Mutations in a minibinder against a STAS/SEC14 domain-containing protein

The target is the STAS/SEC14 domain-containing protein of Candidatus Lambdaproteobacteria bacterium RIFOXYD2_FULL_50_16.

Target sequence: MYKLEVHKHEKLVVAEYASSVTMAEVIEVTQKMITHPDYNPSLDGVSDYRNGNILFSVQEITAFADEASKNKIAAGRWCMLVSRPQETALLAIFKEHVKAQHPIELFCTLKAASEYLGKDLSKYLPLD

Starting binder sequence: NKKEKEEKYLEKFKKYLKENILDSLIEDLGMSKEEAEDLLEKFIKIFEKIIERAGDDFKLKLDD

Here is the predicted structure of the unmutated complex.
């Protein structure tokens, strides 16, 4: 289950995941993002996995990272919000596979991610 | 207290990597053991930076 918002004025993409998170959902979110009329690759972004139970594998996230990197779908600063070892590990795989193309940073608090982007994420996402 | 919680979470993360990620890197992605272990060290450093950036607001959860 997910919510995707593209905030043109704030230059920010917000993807919030909840419950079970499959690779099919992550791909769907990505496709909706890149076709959104207010999206362009220069926007910053945040993907919030703090309340998501990841169901995708090491192979799936690796394949997704390779495809995302090849197509240059994002170039802004991207924050991944995590709370558990599973999503931290799987998203670290993603970060390492795309690091040559765009910056990914992982955070466990909304405050730290907000400070990194210079944008108040509490407007869009639940508090920790 | 805070430092103790951080060390406990770090131990849990290292255990998770060793028990759940290492074999998949080798068996499913075809990495050598040395390559996979080097990658896990990078993940440990990523986790350490997450803790550093969180400061007093540390919010990581244990899986149970």
């Amino acid at each position: 289950m997910y919510k995707l918002e593209v905030h043109k004025h704030e230059k920010l993409v917000v993807a919030e995941y909840a419950s079970s998170v499959t690779m099919a959902e992550v791909i769907e979110v990505t496709q909706k993002m890149i076709t959104h009329p207010d999206y362009n690759p220069s926007l910053d972004g945040v993907s919030d996995y703090r309340n998501g139970n990841i169901l995708f594998s090491v192979q799936e996230i690796t394949a997704f990272a390779d495809e995302a990197s090849k197509n240059k779908i994002a170039a802004g600063r991207w924050c991944m919000l995590v709370s558990r070892p599973q999503e931290t590990a799987l998203l670290a795989i993603f970060k390492e596979h795309v690091k040559a193309q765009h910056p990914i940073e992982l955070f466990c608090t909304l405050k730290a991610a907000s400070e990194y982007l210079g944008k108040d994420l509490s407007k869009y996402l639940p508090l920790d | 207290n805070k430092k103790e919680k951080e060390e406990k979470y770090l131990e849990k993360f290292k255990k998770y990597l060793k028990e759940n990620i290492l074999d998949s890197l080798i068996e499913d992605l075809g990495m050598s053991k040395e390559e996979a272990e080097d990658l896990l060290e990078k993940f440990i450093k990523i986790f350490e930076k997450i803790i550093e950036r969180a400061g007093d607001d540390f919010k990581l959860k244990l899986d149970d």

All structures and effects on binding described here come from computed models of the complex, not from measurement.

(1) With the binder mutations p.Asp57Tyr/p.Leu60Val, predicted binding goes down relative to the starting design, which serves as the reference until bettered. In the binder's terminal loop, Leu60 rests against target Val82, Ser83 and Cys108, whereas the shorter valine finds no lasting partner. Position 57 only grazes the target either way, so lost packing at position 60 is the likelier cause.

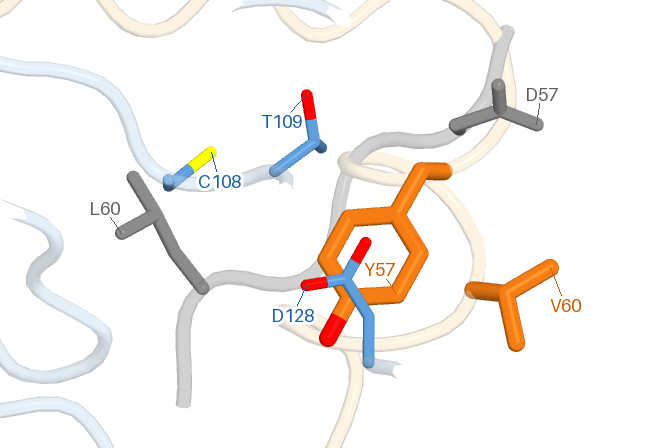
Mutations p.Asp57Tyr/p.Leu60Val near target Cys108, Thr109 and Asp128, with the old binder overlaid on the new pose (old side chains gray, new orange, target blue). The close-ups each come from a single predicted structure, whose polar contacts are dashed; a bond that most other predictions lack is treated as absent in the text.

(2) Predicted engagement of the target by the p.Tyr9Phe/p.Ile50Phe mutant wanes sharply. In the reference, Ile50 of binder helix 2 lies against target Leu106, Phe107 and Cys108, while Tyr9 of helix 1 has no stable contact. The mutant cannot be placed reliably, so contacts cannot explain the loss.

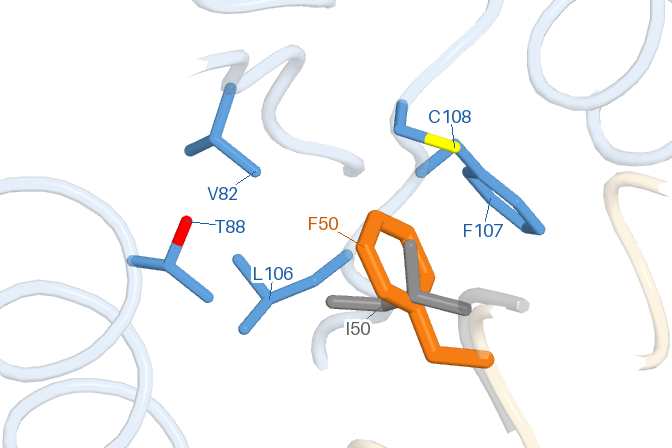
Mutation p.Ile50Phe with target Val82, Thr88 and Leu106 to Cys108.

(3) With p.Ile50Phe/p.Lys61Arg, the binder's modelled hold loosens greatly. Phe50 adds contacts with target Val82 and Thr88, and Arg61 in the binder's loop adds hydrogen bonds and a salt bridge to target Glu87. Binder Tyr16, Ile21 and Lys59 each lose a contact, suggesting that local gains disturb the wider fit.

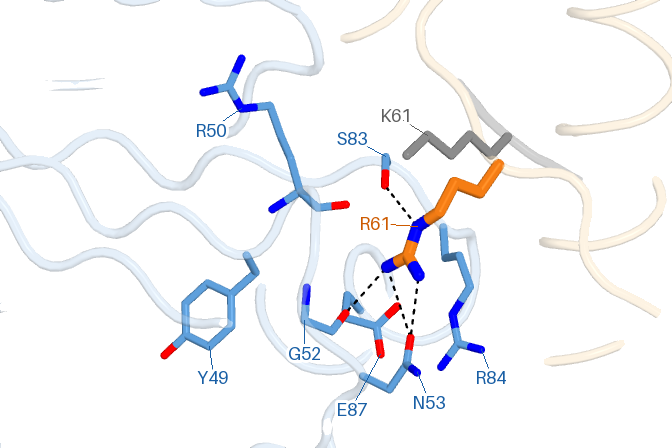
Mutation p.Lys61Arg with target Arg50, Ser83, Arg84 and Glu87.

(4) The predicted outcome for p.Ser24Gln/p.Ile50Phe, compared with the reference, is a large loss. Ser24 of helix 1 originally touches target Val58, but the mutant yields no dependable arrangement to inspect. Suspicion falls on the recurring Phe50.

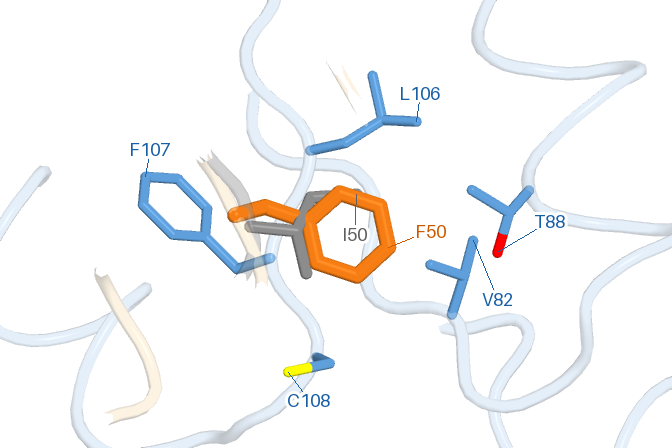
Mutation p.Ile50Phe beside target Leu106, Phe107 and Cys108.

(5) With p.Ser24Gln/p.Lys61Arg, computed binding stays roughly put, and the reference stands. Gln24 keeps the contact with target Val58 and hydrogen-bonds to its backbone. Arg61 retains lysine's backbone pairing with target Ser83, adding hydrogen bonds to that serine and to the target's Arg50 backbone. Tolerance of both mutations further implicates Phe50 in the preceding losses.

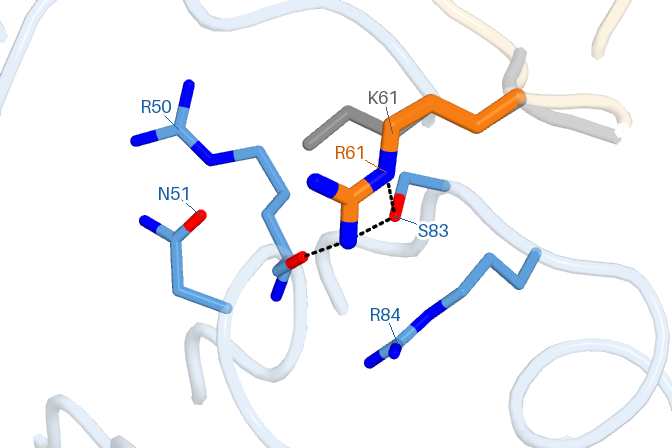
Mutation p.Lys61Arg with target Arg50, Asn51, Ser83 and Arg84.

(6) Engagement by the p.Ile46Phe/p.Ile50Val mutant is predicted to wane steeply. The two isoleucines sit a helical turn apart and share target Leu106, with Ile46 also meeting target Ala92 and Lys95. Enlarging one while shrinking the other may spoil their joint fit, though no trustworthy pose shows this.

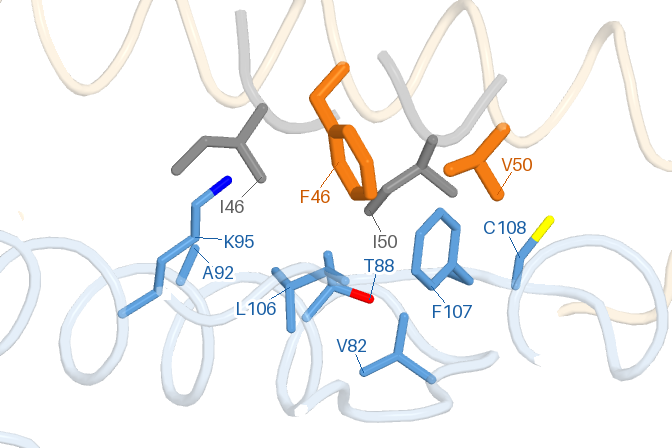
Mutations p.Ile46Phe/p.Ile50Val with target Ala92, Lys95 and Leu106 to Cys108.

(7) With p.Lys61Arg/p.Asp64Asn, the predicted hold tightens, and this mutant becomes the reference. Arg61 again bonds to target Arg50 and Ser83, and Asn64 brushes target Arg84 to Gln86, where aspartate had no steady contact. Binder Tyr9 gains hydrogen bonds to target Thr88 and the Arg84 backbone. Mutant 5 had these Arg61 and Tyr9 bonds without benefit, so removing the charged side chain at position 64 may contribute.

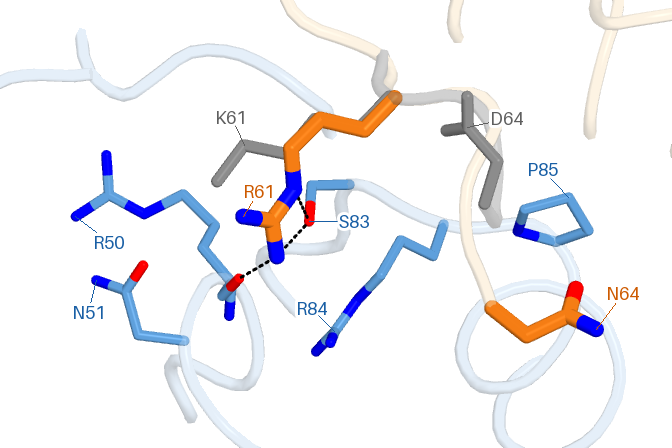
Mutations p.Lys61Arg/p.Asp64Asn with target Arg50 and Ser83 to Pro85.

(8) Against the new reference, the computed outcome for p.Phe43Leu/p.Ile50Phe is a heavy loss. In helix 2, Leu43 keeps phenylalanine's contacts with target Ala92 and Ile93 but not Glu96. Phe50 again reaches target Val82 and Thr88 while binder Ile21, Ser24 and Ile46 lose contacts, consistent with the ring unsettling both helices.

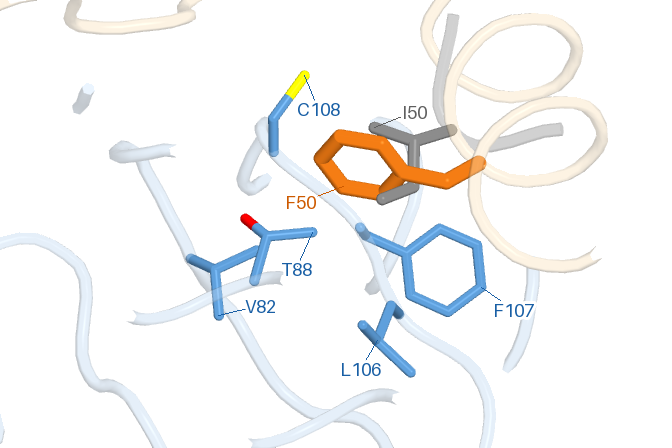
Mutation p.Ile50Phe among target Val82, Thr88, Leu106 and Cys108.

(9) Predicted binding with p.Tyr16Phe/p.Ile50Phe goes down markedly. Tyr16 of helix 1 lies on target Gln86 and Ala89 in the reference, but the mutant's placement is too uncertain for comparison. Phe50 remains the common factor.

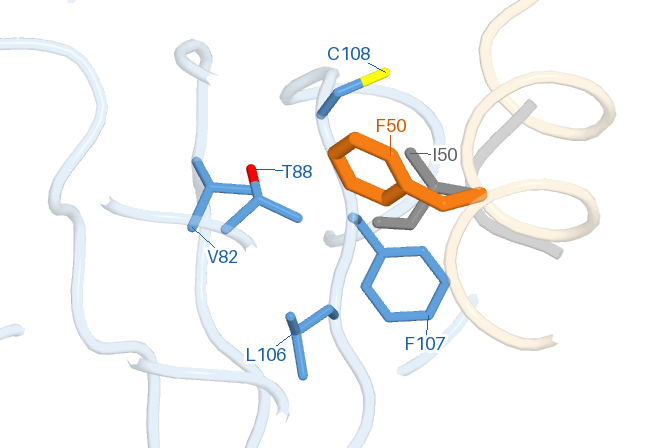
Mutation p.Ile50Phe near target Val82 and Leu106 to Cys108.

(10) Modelled engagement by the p.Tyr9Lys/p.Leu60Met mutant wanes severely. Lys9 gives up tyrosine's hydrogen bonds and its packing against target Arg84 and Pro85, Met60 loses target Ser83 and Cys108, and the binder shifts. These flexible side chains probably anchor less well than a ring and a branched leucine, though their effects cannot be separated.

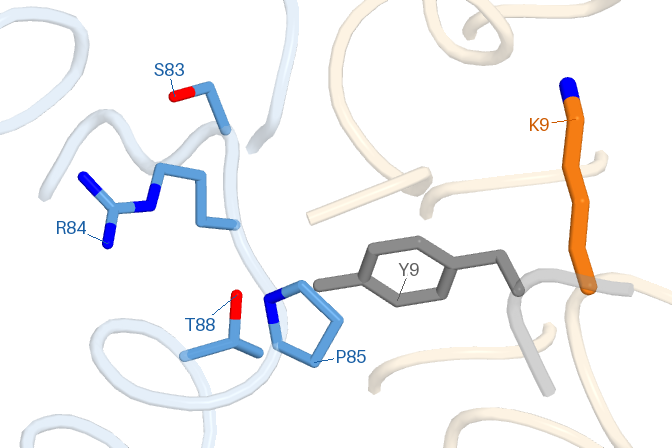
Mutation p.Tyr9Lys with target Arg84, Pro85 and Thr88.

(11) With p.Tyr16Phe/p.Phe47Ala, the binder's hold is predicted to tighten, and both mutations enter the reference. Phe16 covers target Gln86 and Ala89 as tyrosine did, so the hydroxyl appears dispensable. Position 47 in helix 2 makes no lasting target contact in either form. Binder Lys42 and Lys59 newly meet target Glu96 and Cys108, respectively, hinting at a resettling that neither mutation clearly explains.

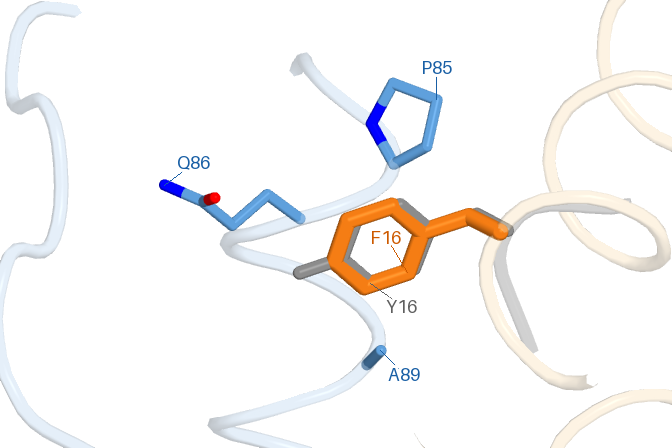
Mutation p.Tyr16Phe with target Pro85, Gln86 and Ala89.

(12) The predicted outcome for p.Phe13Val/p.Ile50Tyr is essentially a wash, and the reference is kept. Val13 in helix 1 preserves the contacts with target Pro85, Thr88 and Ala89. Tyr50 extends to target Val82 and Thr88, as Phe50 did, but also hydrogen-bonds to the Val82 backbone. A ring can therefore be accommodated, perhaps through that bond or through room left by binder Val13 or Ala47.

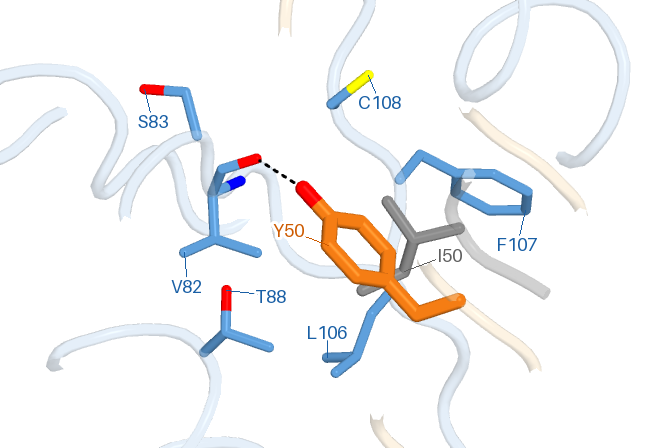
Mutation p.Ile50Tyr with target Val82, Thr88 and Leu106 to Cys108.

(13) With p.Ile21His/p.Ile50Leu, expected binding drops far below the reference. His21 in helix 1 presses on target Val58, Leu90 and Ile93, which isoleucine only skimmed, and Leu50 adds target Val82. Binder Phe13, Ser24 and Leu29 meanwhile lose contacts. Either a polar ring on a nonpolar patch or altered branching at position 50 could be responsible.

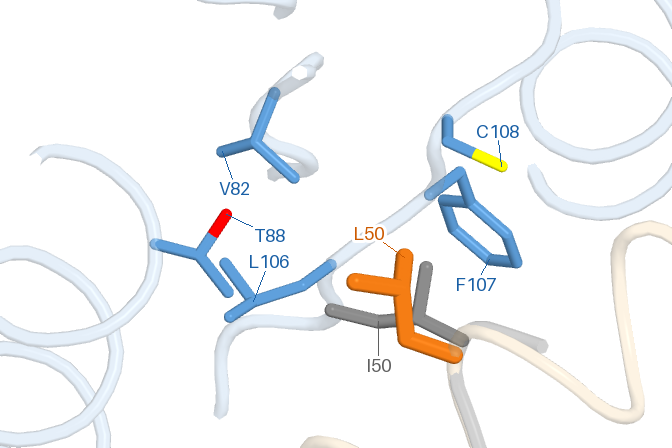
Mutation p.Ile50Leu with target Val82 and Leu106 to Cys108.

(14) Computed engagement by the p.Leu29Tyr/p.Lys42Gln mutant wanes. In helix 1, Tyr29 hydrogen-bonds to target Thr62 but abandons leucine's contact with target Val58. In helix 2, Gln42 removes a positive charge near target Lys99 yet scarcely reaches target Glu96, against which lysine rested. The lost packing may outweigh both polar benefits.

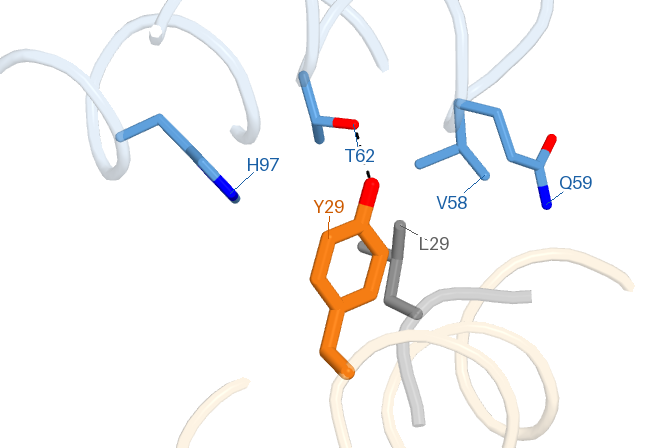
Mutation p.Leu29Tyr with target Val58, Gln59 and Thr62.

(15) With p.Tyr9His/p.Leu39Phe, the predicted hold loosens drastically. The mutations alter the binder ring beside target Arg84 and Pro85 and enlarge the helix 2 residue touching target Glu96. No credible complex emerges, leaving the cause unresolved.

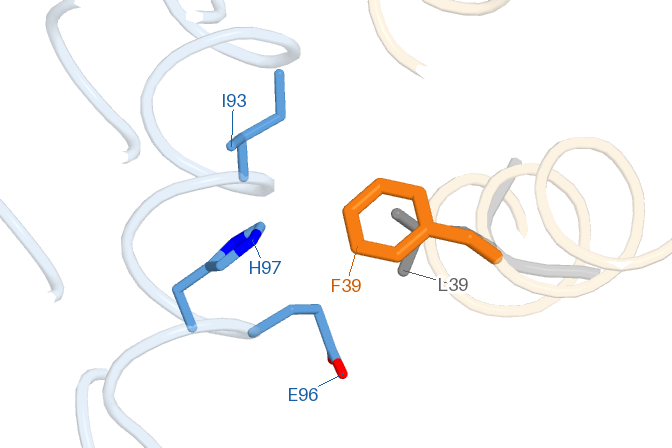
Mutation p.Leu39Phe, overlaid on the earlier design's pose, with target Ile93, Glu96 and His97.

(16) The modelled outcome for p.Leu25Thr/p.Leu29Tyr, relative to the reference, is a loss. Binder Leu25 grazes target Val58 and binder Leu29 covers target Val58 and Thr62, but neither replacement maintains contact. This end of helix 1 seems to need its nonpolar surface.

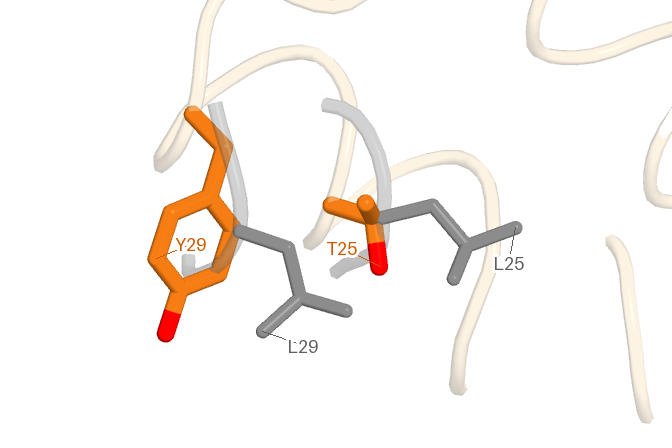
Mutations p.Leu25Thr/p.Leu29Tyr, with the old binder overlaid on the new pose and no target residue near enough to draw.

(17) With p.Leu29Tyr/p.Asp57Tyr, predicted binding goes down. Tyr29 trades leucine's packing for a hydrogen bond to target Thr62, while binder position 57 remains peripheral. Every Tyr29 mutant loses contact between target Val58 and binder positions 24 and 29, a plausible shared cause, although Tyr29 is never tested alone.

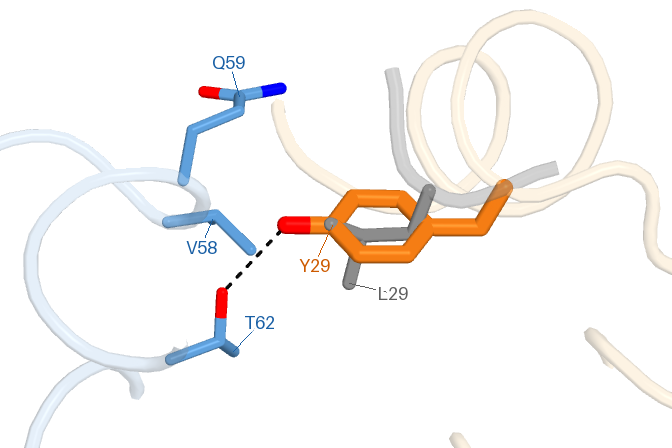
Mutation p.Leu29Tyr beside target Val58, Gln59 and Thr62.

(18) Predicted engagement by the p.Tyr9Phe/p.Phe43Leu mutant intensifies, and both mutations are kept. Phe9 still lies on target Arg84 and Pro85 without tyrosine's hydrogen bond to target Thr88. Leu43 retains target Ala92 and Ile93 while releasing the charged Glu96, and binder Asp63 gains a salt bridge to target Arg84. Neither mutation can be credited alone, but their success together suggests that Phe50 drove the losses in mutants 2 and 8.

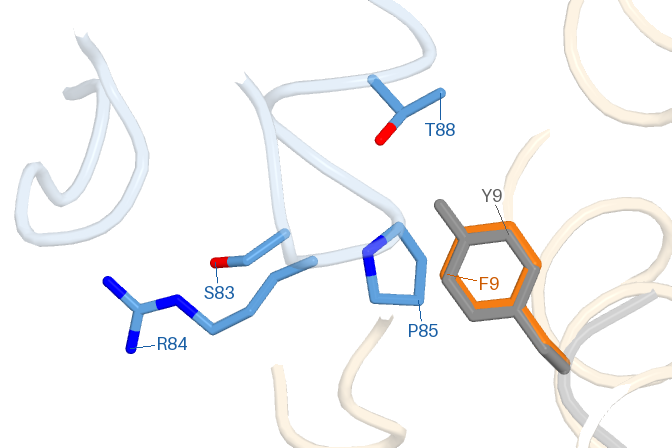
Mutation p.Tyr9Phe with target Arg84, Pro85 and Thr88.

The best design overall is mutant 18, which carries p.Tyr9Phe/p.Tyr16Phe/p.Phe43Leu/p.Phe47Ala/p.Lys61Arg/p.Asp64Asn. Its interface is confidently modelled, and it is predicted to bind far better than the starting design.

Final binder sequence: NKKEKEEKFLEKFKKFLKENILDSLIEDLGMSKEEAEDLLEKLIKIAEKIIERAGDDFKLRLDN

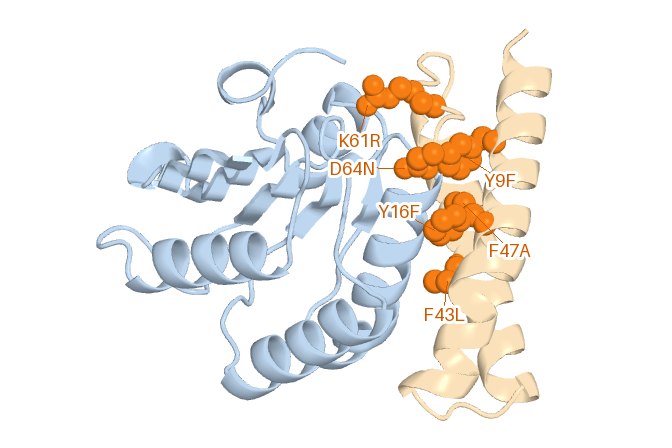
The whole final complex, with the target pale blue, the binder pale orange and side chains that differ from the start as orange spheres.

The predictions favor a largely nonpolar helical face with a polar tail. On helix 1, they favor rings at positions 9 and 16, with no need for hydroxyls, and a hydrophobic residue at 13, together covering the target between Arg84 and Ala89. Ile21 and Leu29 suit the patch around target Val58. On helix 2, they favor aliphatic residues: Leu43 and Ile46 around target Ala92, and Ile50 against target Leu106 to Cys108, while position 47 can be small. In the tail, they favor Leu60 against target Val82 and Cys108, Arg61 bonded to target Ser83 and Arg50, Asp63 paired with target Arg84, and a neutral Asn64 beside target Gln86 and Glu87.

The predictions most consistently disfavor phenylalanine at binder position 50 and tyrosine at 29. Less certainly, since mutations always came in pairs, they disfavor valine or leucine at 50, valine or methionine at 60, and lysine or histidine at 9. Extra contacts at one site do not reliably help when packing elsewhere is given up.